# A nanobody against a Devosia carrier domain

A helical glutamate, one turn along from a methionine and an alanine, marks this site on a carrier domain-containing protein from Devosia. The binder is a 124-residue nanobody (VHH), and both chains are numbered sequentially. All structures here are models, and every effect on binding is a computed estimate awaiting experiment.

Target sequence: MSLDERACVIVGEALNCPGAIAIGADMSSVAAWDSLGHMAIVAGIENELGRNLTAEQIASITSVRRVAELLGG

Starting nanobody: QVQLQESGGGLVQAGGSLRLSCAASGRISSNFYMGWFRQAPGKEREFVAAVKLSSGSTYYADSVKGRFTISRDNAKNTVFLQMNSLKPEDTAVYYCAGLTVTVSGGSTSYENYWGKGTQVTVSS

The two are predicted to dock like this:
């Protein structure tokens, strides 16, 4: 599974929108992406990586593409 | 199931301090985040602070960094929010929140838990 595909899955599961999140989605295009959804996405990324994100990384999570970048290192 | 109980809200003058606490009861998984959200009248609920219970890592909204400190007592599954240098803009109902992340069968599930909320009012 590509990093882009994996990012879509993580965001979709975190926002309770499985299968509905495209790589081009962001906070402005997804209604479920509110502050609770944002923390769920952070938790999903940290679970996937097995490590914690920095405050700067967390603040940068505004799009699915950014999630894919974080999964890649 | 997890149940969350907040305490410590109240009325304080600007520049003052309050300490909120939240105790979690029930079955707590190792992959559990606890923290605080707040909601002012007419606004959406916003993130304030959280701690990952397994590692102690802390997370803060920009609007509270340097003024608020979240901490934990793992033995009691309790988190505290020390709020210093309070401003009228901090006036809100503060909700304790919990988030469980569970992986099963290649899927990840997320369960959210909310307390009843505690009012914090900061007078000018």
């Amino acid at each position: 599974m590509s990093l882009d595909e994996r990012a879509c899955v993580i965001v979709g599961e975190a926002l309770n929108c499985p299968g509905a999140i495209a790589i081009g989605a962001d906070m402005s295009s997804v209604a479920a992406w509110d502050s609770l959804g944002h923390m769920a996405i952070v938790a999903g990324i940290e679970n996937e990586l097995g490590r914690n994100l920095t405050a700067e990384q967390i603040a940068s999570i505004t799009s699915v593409r950014r999630v894919a970048e974080l999964l890649g290192g | 199931q997890v149940q969350l109980q907040e305490s410590g809200g109240g009325l304080v003058q600007a520049g003052g301090s309050l300490r909120l606490s939240c105790a979690a009861s029930g079955r707590i998984s190792s992959n559990f985040y606890m923290g605080w959200f707040r909601q002012a009248p007419g606004k959406e609920r916003e993130f304030v602070a959280a701690v990952k219970l397994s590692s102690g890592s802390t997370y803060y909204a920009d609007s509270v960094k340097g003024r608020f400190t979240i901490s934990r007592d793992n033995a009691k599954n309790t988190v505290f929010l020390q709020m210093n240098s309070l401003k009228p803009e901090d006036t809100a109902v503060y909700y304790c929140a919990g988030l469980t992340v569970t992986v099963s069968g290649g899927s990840t599930s997320y369960e959210n838990y909310w307390g009843k909320g505690t009012q914090v009012t900061v007078s000018s």

Initially, the nanobody's CDR1 and CDR2 reach target Ala43, Glu46, Asn47, Asn52 and Ile58. Its framework covers target Ser35, Leu36 and Met39, while CDR3 spans two helices, from Glu13 and Ala14 to Leu36, Ala40, Gly44 and Asn47. Each candidate mutates the incumbent, the best nanobody so far, and is compared with it.

## 1. Ser57Gly and Tyr110Phe

With Ser57Gly in CDR2 and Tyr110Phe in CDR3, predicted affinity falls. Ser57 hydrogen-bonds to target Asn52, and Tyr110 lies against target Glu13, Ala14, Ala40 and Gly44. Each mutation removes a hydroxyl, but the candidate has no reliable pose, and this pairing cannot separate their effects.

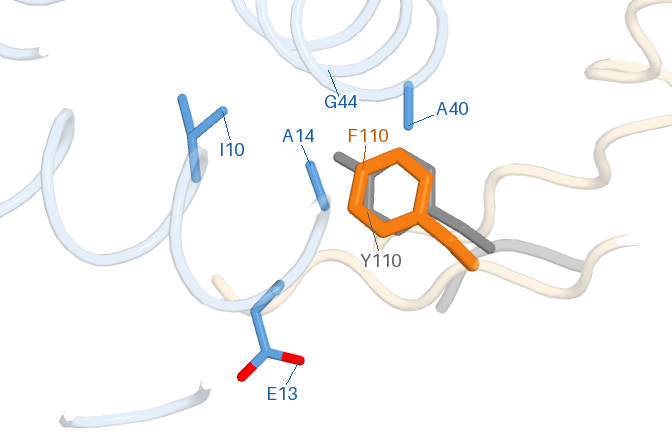
Tyr110Phe near target Glu13, Ala14, Ala40 and Gly44, with the old side chain gray, the new one orange and target residues blue. Throughout, dashed lines are the polar contacts of just the one model drawn; the discussion ignores those that don't recur across predictions.

## 2. Tyr110Asn

Tyr110Asn is predicted to bind far more weakly. Target Ala14, Ala40 and Gly44 have little or no side chain, offering a surface that a flat ring can cover. A short, polar asparagine probably cannot do so, though its placement is uncertain.

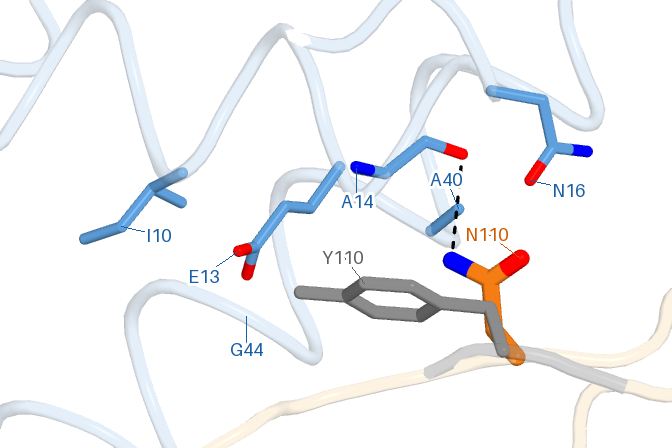
Tyr110Asn beside target Glu13, Ala14, Ala40 and Gly44.

## 3. Tyr59Lys

Tyr59Lys in CDR2 is inferior by the score. The tyrosine hydrogen-bonds to target Glu46 and packs against it and Ile58. Lysine could in principle pair with the glutamate, but no dependable pose emerges, suggesting that its charge does not make up for the ring.

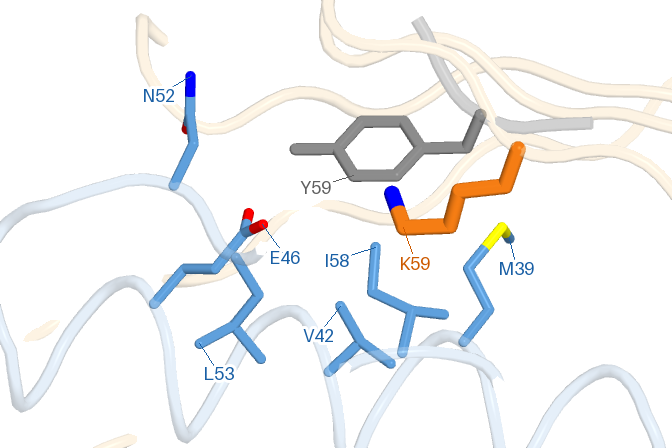
Tyr59Lys with target Met39, Glu46 and Ile58.

## 4. Tyr33Ser

Predicted affinity falls sharply with Tyr33Ser in CDR1. Tyr33 rests on target Ala43 while hydrogen-bonding to Glu46. Serine keeps a hydroxyl but is probably too short for either role, and the model settles on no clear arrangement.

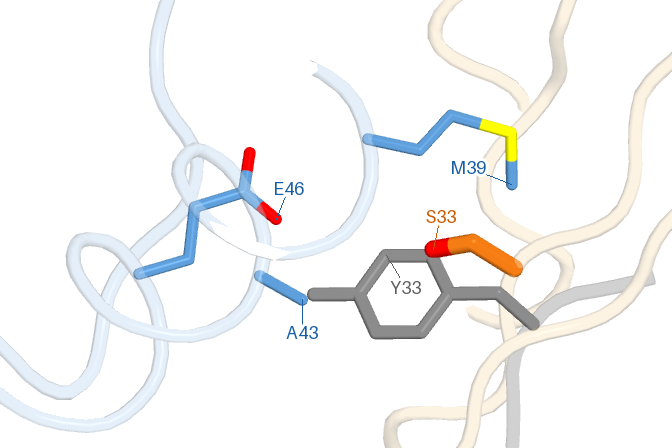
Tyr33Ser opposite target Met39, Ala43 and Glu46.

## 5. Ser57Ile

Ser57Ile is predicted to impair binding. Isoleucine cannot make the serine's side-chain hydrogen bond to target Asn52 and adds branched bulk beside that polar loop residue. Without a trustworthy pose, either explanation is tentative.

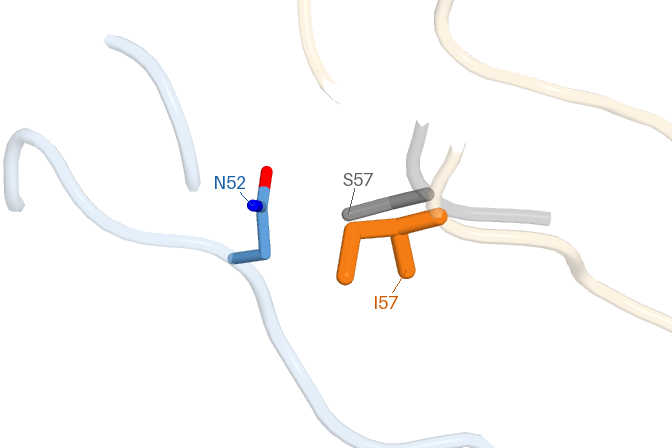
Ser57Ile next to target Asn52.

## 6. Asn112Pro

Asn112Pro in CDR3 leaves predicted affinity about level. Proline packs on target Leu36 as asparagine does, while the nanobody's Val101 loses its packing on target Asn47. The asparagine's amide seems dispensable, and the starting design remains the incumbent.

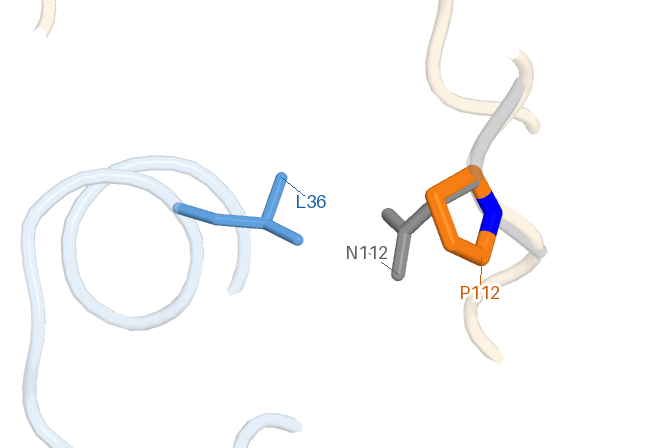
Asn112Pro against target Leu36.

## 7. Tyr33Val and Tyr59Phe

Together, Tyr33Val and Tyr59Phe are far inferior by the score. Both tyrosine hydroxyls that bond to target Glu46 disappear, along with the ring over target Ala43, and the pose becomes unreliable. The Tyr33Ser result suggests that position 33 could account for much of this, but Phe59 is not tested alone.

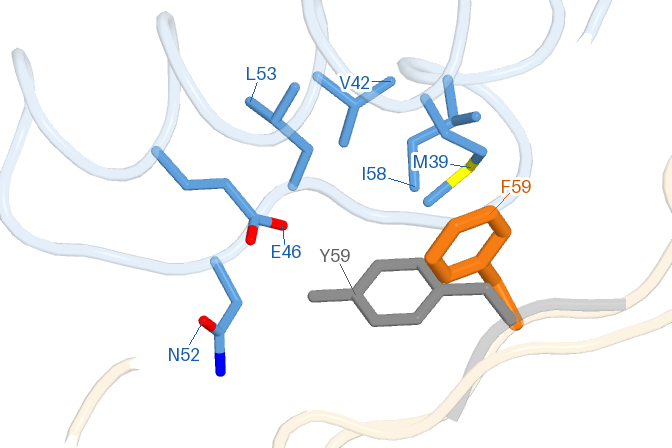
Tyr59Phe, laid onto the earlier design's pose, near target Met39, Glu46 and Ile58.

## 8. Ser55Arg

The Ser55Arg candidate is predicted to bind more weakly. Ser55 in CDR2 hydrogen-bonds to target Asn52. Arginine also donates hydrogen bonds but may be too long for this close approach; the model cannot place it with confidence.

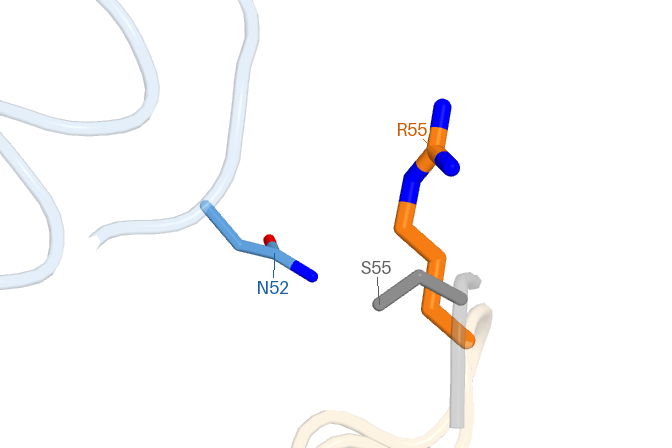
Ser55Arg beside target Asn52.

## 9. Tyr59Pro

Tyr59Pro lowers predicted affinity. Proline removes the phenol that contacts target Glu46 and Ile58, and it may distort the nanobody's backbone. No convincing pose results. As with lysine, the missing ring is a plausible cause.

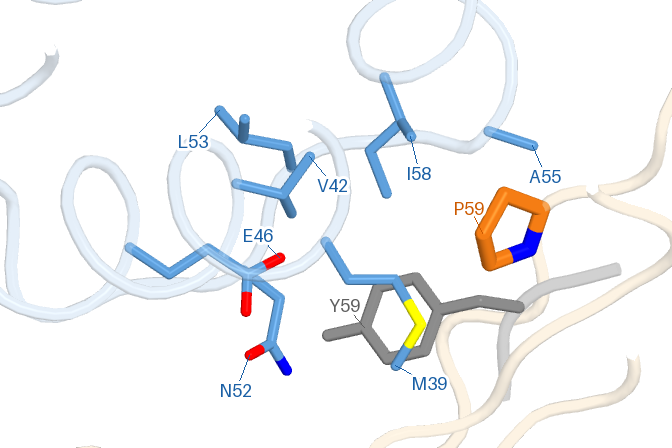
Tyr59Pro near target Glu46, Ala55 and Ile58.

## 10. Ser29Thr and Tyr110Phe

Ser29Thr in CDR1 with Tyr110Phe scores about the same as the incumbent, which stays. Neither residue at position 29 steadily touches the target, and Phe110 keeps all the tyrosine's packing partners. Elsewhere, the nanobody gains contacts with target Arg6 and Met39 and loses some at Ser35 and Leu36. The ring at 110 thus appears to matter more than its hydroxyl, making Ser57Gly the likelier liability in the first candidate.

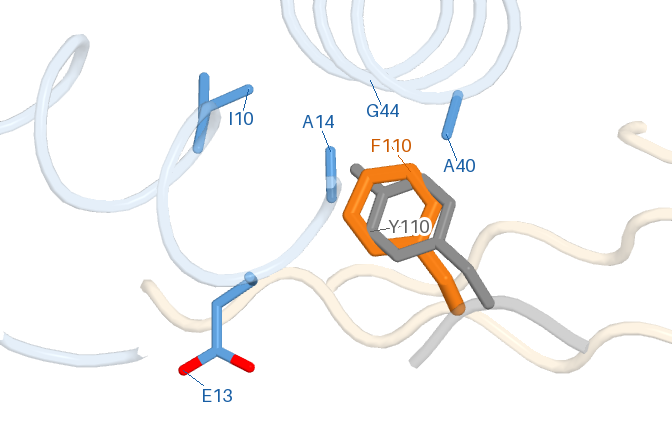
Tyr110Phe over target Glu13, Ala14, Ala40 and Gly44.

## 11. Val103Thr

Val103Thr in CDR3 raises predicted affinity and becomes the incumbent. Valine only grazes target Asn47, whereas the similarly shaped threonine hydrogen-bonds to it, which may explain the gain. The nanobody's Tyr59 also picks up target Met39, while Phe37 and Asn112 lose their packing on target Ser35 and Leu36, respectively.

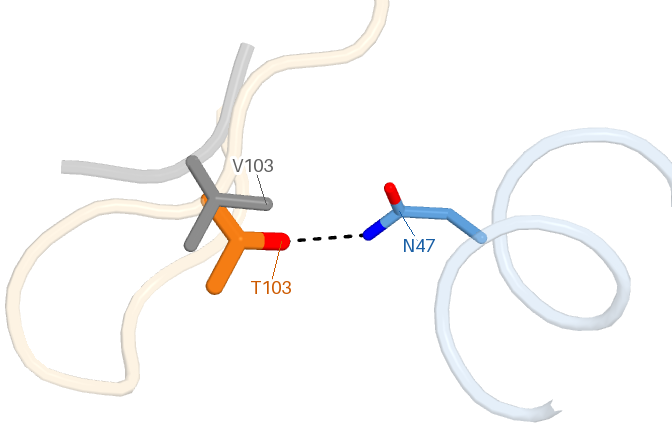
Val103Thr beside target Asn47.

## 12. Ser109Arg and Asn112Trp

Ser109Arg and Asn112Trp, both in CDR3, are predicted to bind far more tightly, and both carry forward. Position 109 has no steady target contact before or after. Where Asn112 merely brushes target Leu36, tryptophan covers Leu36, Met39 and Ala40, and the nanobody's Tyr33 now packs on Met39 too. Burying this hydrophobic patch is the likely benefit, although neither mutation is isolated.

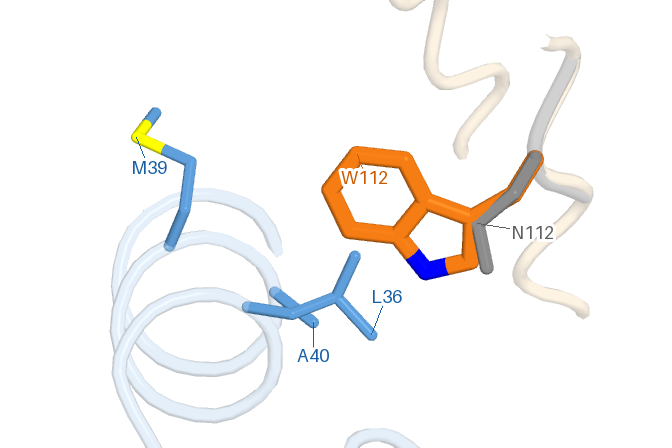
Asn112Trp against target Leu36, Met39 and Ala40.

## 13. Ala50Arg

Ala50Arg in CDR2 is superior by the score and joins the incumbent. Alanine makes no lasting contact, but arginine packs along target Met39 and forms a salt bridge with Glu46. Its hydrocarbon stem and charged tip seem well matched to these neighbors.

Nearby, the nanobody's Tyr59 loses its hydrogen bond to target Glu46 and gains packing on Ala55. Ser57 switches from hydrogen bonding to packing at target Asn52, and Tyr33 loses target Met39.

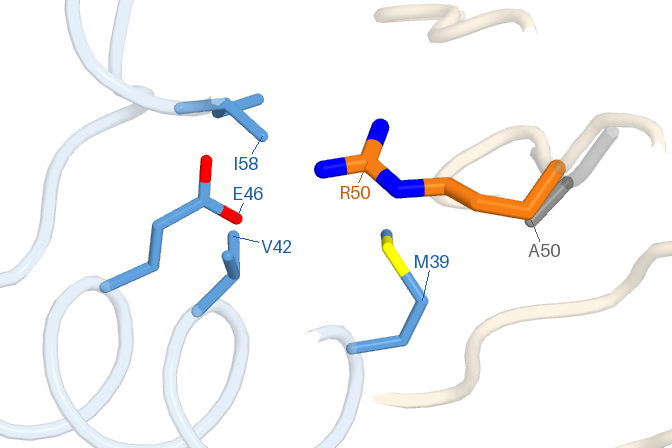
Ala50Arg with target Met39, Val42, Glu46 and Ile58.

## 14. Ser107His

Ser107His in CDR3 makes little difference to predicted affinity and is not kept. Serine scarcely reaches target Glu13, while histidine hydrogen-bonds to it. The new bond may simply replace one with water, leaving little net benefit.

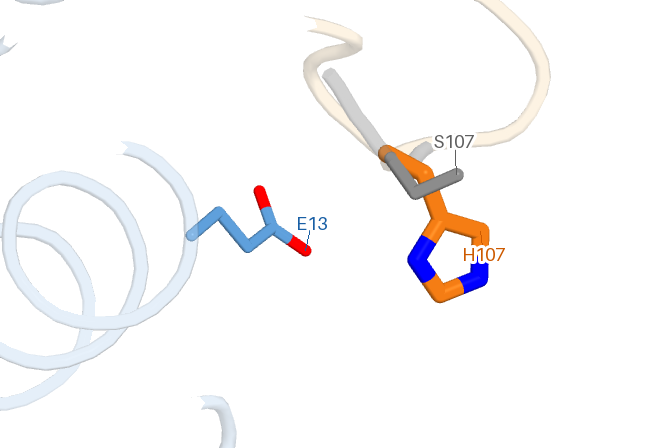
Ser107His next to target Glu13.

## 15. Leu99Ser

Leu99Ser in CDR3 is predicted to impair binding. Leucine lightly touches target Met39, Ala40 and Ala43, and serine holds none of these contacts. The nanobody also loses the hydrogen bond from Asn31 to target Asn47, though Arg45 and Thr108 gain bonds to target Ser35 and Glu13, respectively. Leucine may fill space or support the loop more than its light contacts imply.

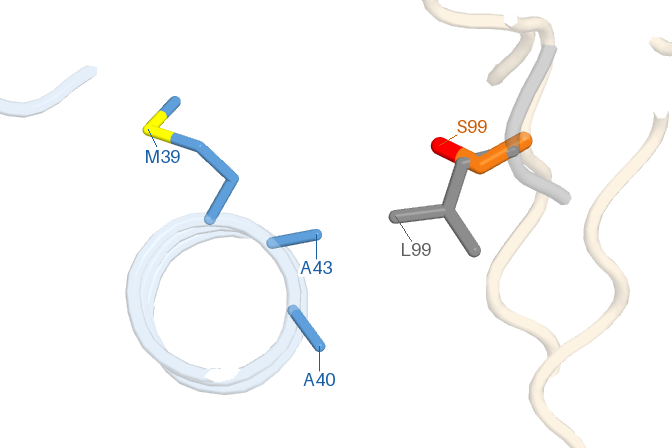
Leu99Ser facing target Met39, Ala40 and Ala43.

## 16. Tyr59Thr and Tyr110Asn

Predicted affinity falls steeply when Tyr59Thr and Tyr110Asn are combined. Thr59 retains target Met39 but loses Ala55 and Ile58. Asn110 packs on target Glu13 and makes a backbone hydrogen bond there, but leaves Ala14, Ala40 and Gly44. Other contacts shift, including new CDR3 hydrogen bonds to target Arg6. Lost aromatic packing is the probable cause, consistent with the earlier single mutations at both positions.

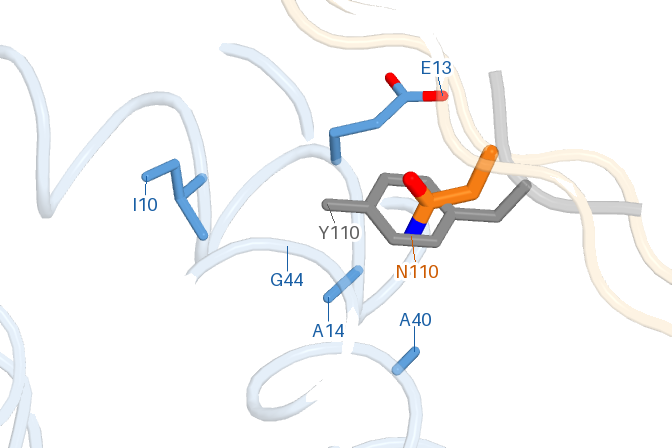
Tyr110Asn near target Glu13, Ala14, Ala40 and Gly44.

## 17. Thr103Val

The reversion Thr103Val is roughly even by the score, so threonine stays. The hydrogen bond to target Asn47 gives way to a glancing contact. Threonine's earlier advantage may depend on the surrounding sequence, and the contacts do not explain why it fades here.

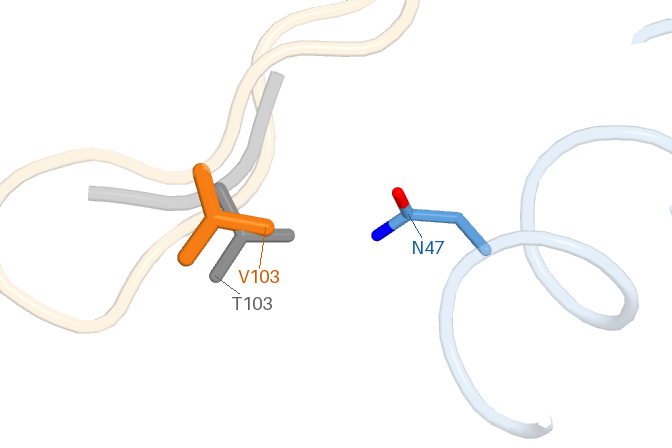
Thr103Val beside target Asn47.

## The resulting design

The best design is candidate 13, which carries Ala50Arg, Val103Thr, Ser109Arg and Asn112Trp. It is predicted to bind far more tightly than the starting nanobody, and its interface is modeled with confidence.

Final nanobody: QVQLQESGGGLVQAGGSLRLSCAASGRISSNFYMGWFRQAPGKEREFVARVKLSSGSTYYADSVKGRFTISRDNAKNTVFLQMNSLKPEDTAVYYCAGLTVTTSGGSTRYEWYWGKGTQVTVSS

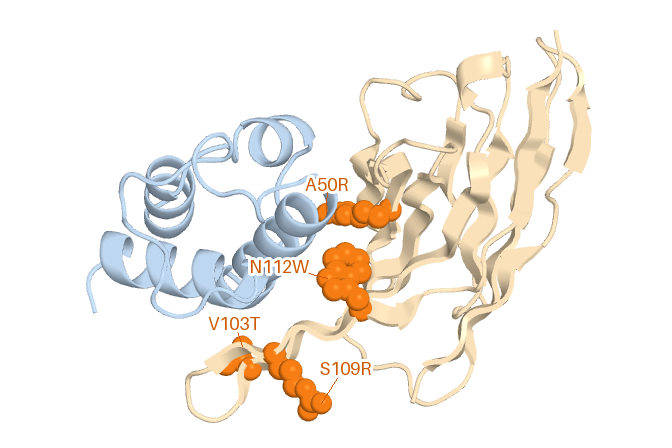
The final complex, with the target pale blue, the nanobody pale orange and side chains that differ from the start shown as orange spheres.

## What this target wants

The predictions favor broad hydrophobic coverage of the target's helices. Nanobody position 110 needs an aromatic ring over target Ala14, Ala40 and Gly44, and phenylalanine appears able to replace tyrosine. Trp112, tested only with Arg109, joins the nanobody's Phe37 and Trp114 around target Leu36. Tyr59 covers target Met39, Ala55 and Ile58, and leucine is preferred to serine at nanobody position 99.

At target Glu46, the models favor salt bridges from Arg50 and the unmutated Lys52, plus a hydrogen bond from Tyr33, whose ring covers target Ala43. Small serines at nanobody positions 55 and 57 suit target Asn52. Thr103 is a reasonable partner for target Asn47, but appears optional in the final design.

The predictions argue against nonaromatic residues at nanobody positions 33, 59 and 110, and against bulky ones at 55 and 57. They also caution against valuing a hydrogen bond for its own sake, since adding one to target Glu13 or removing one from Asn47 can leave predicted affinity about unchanged.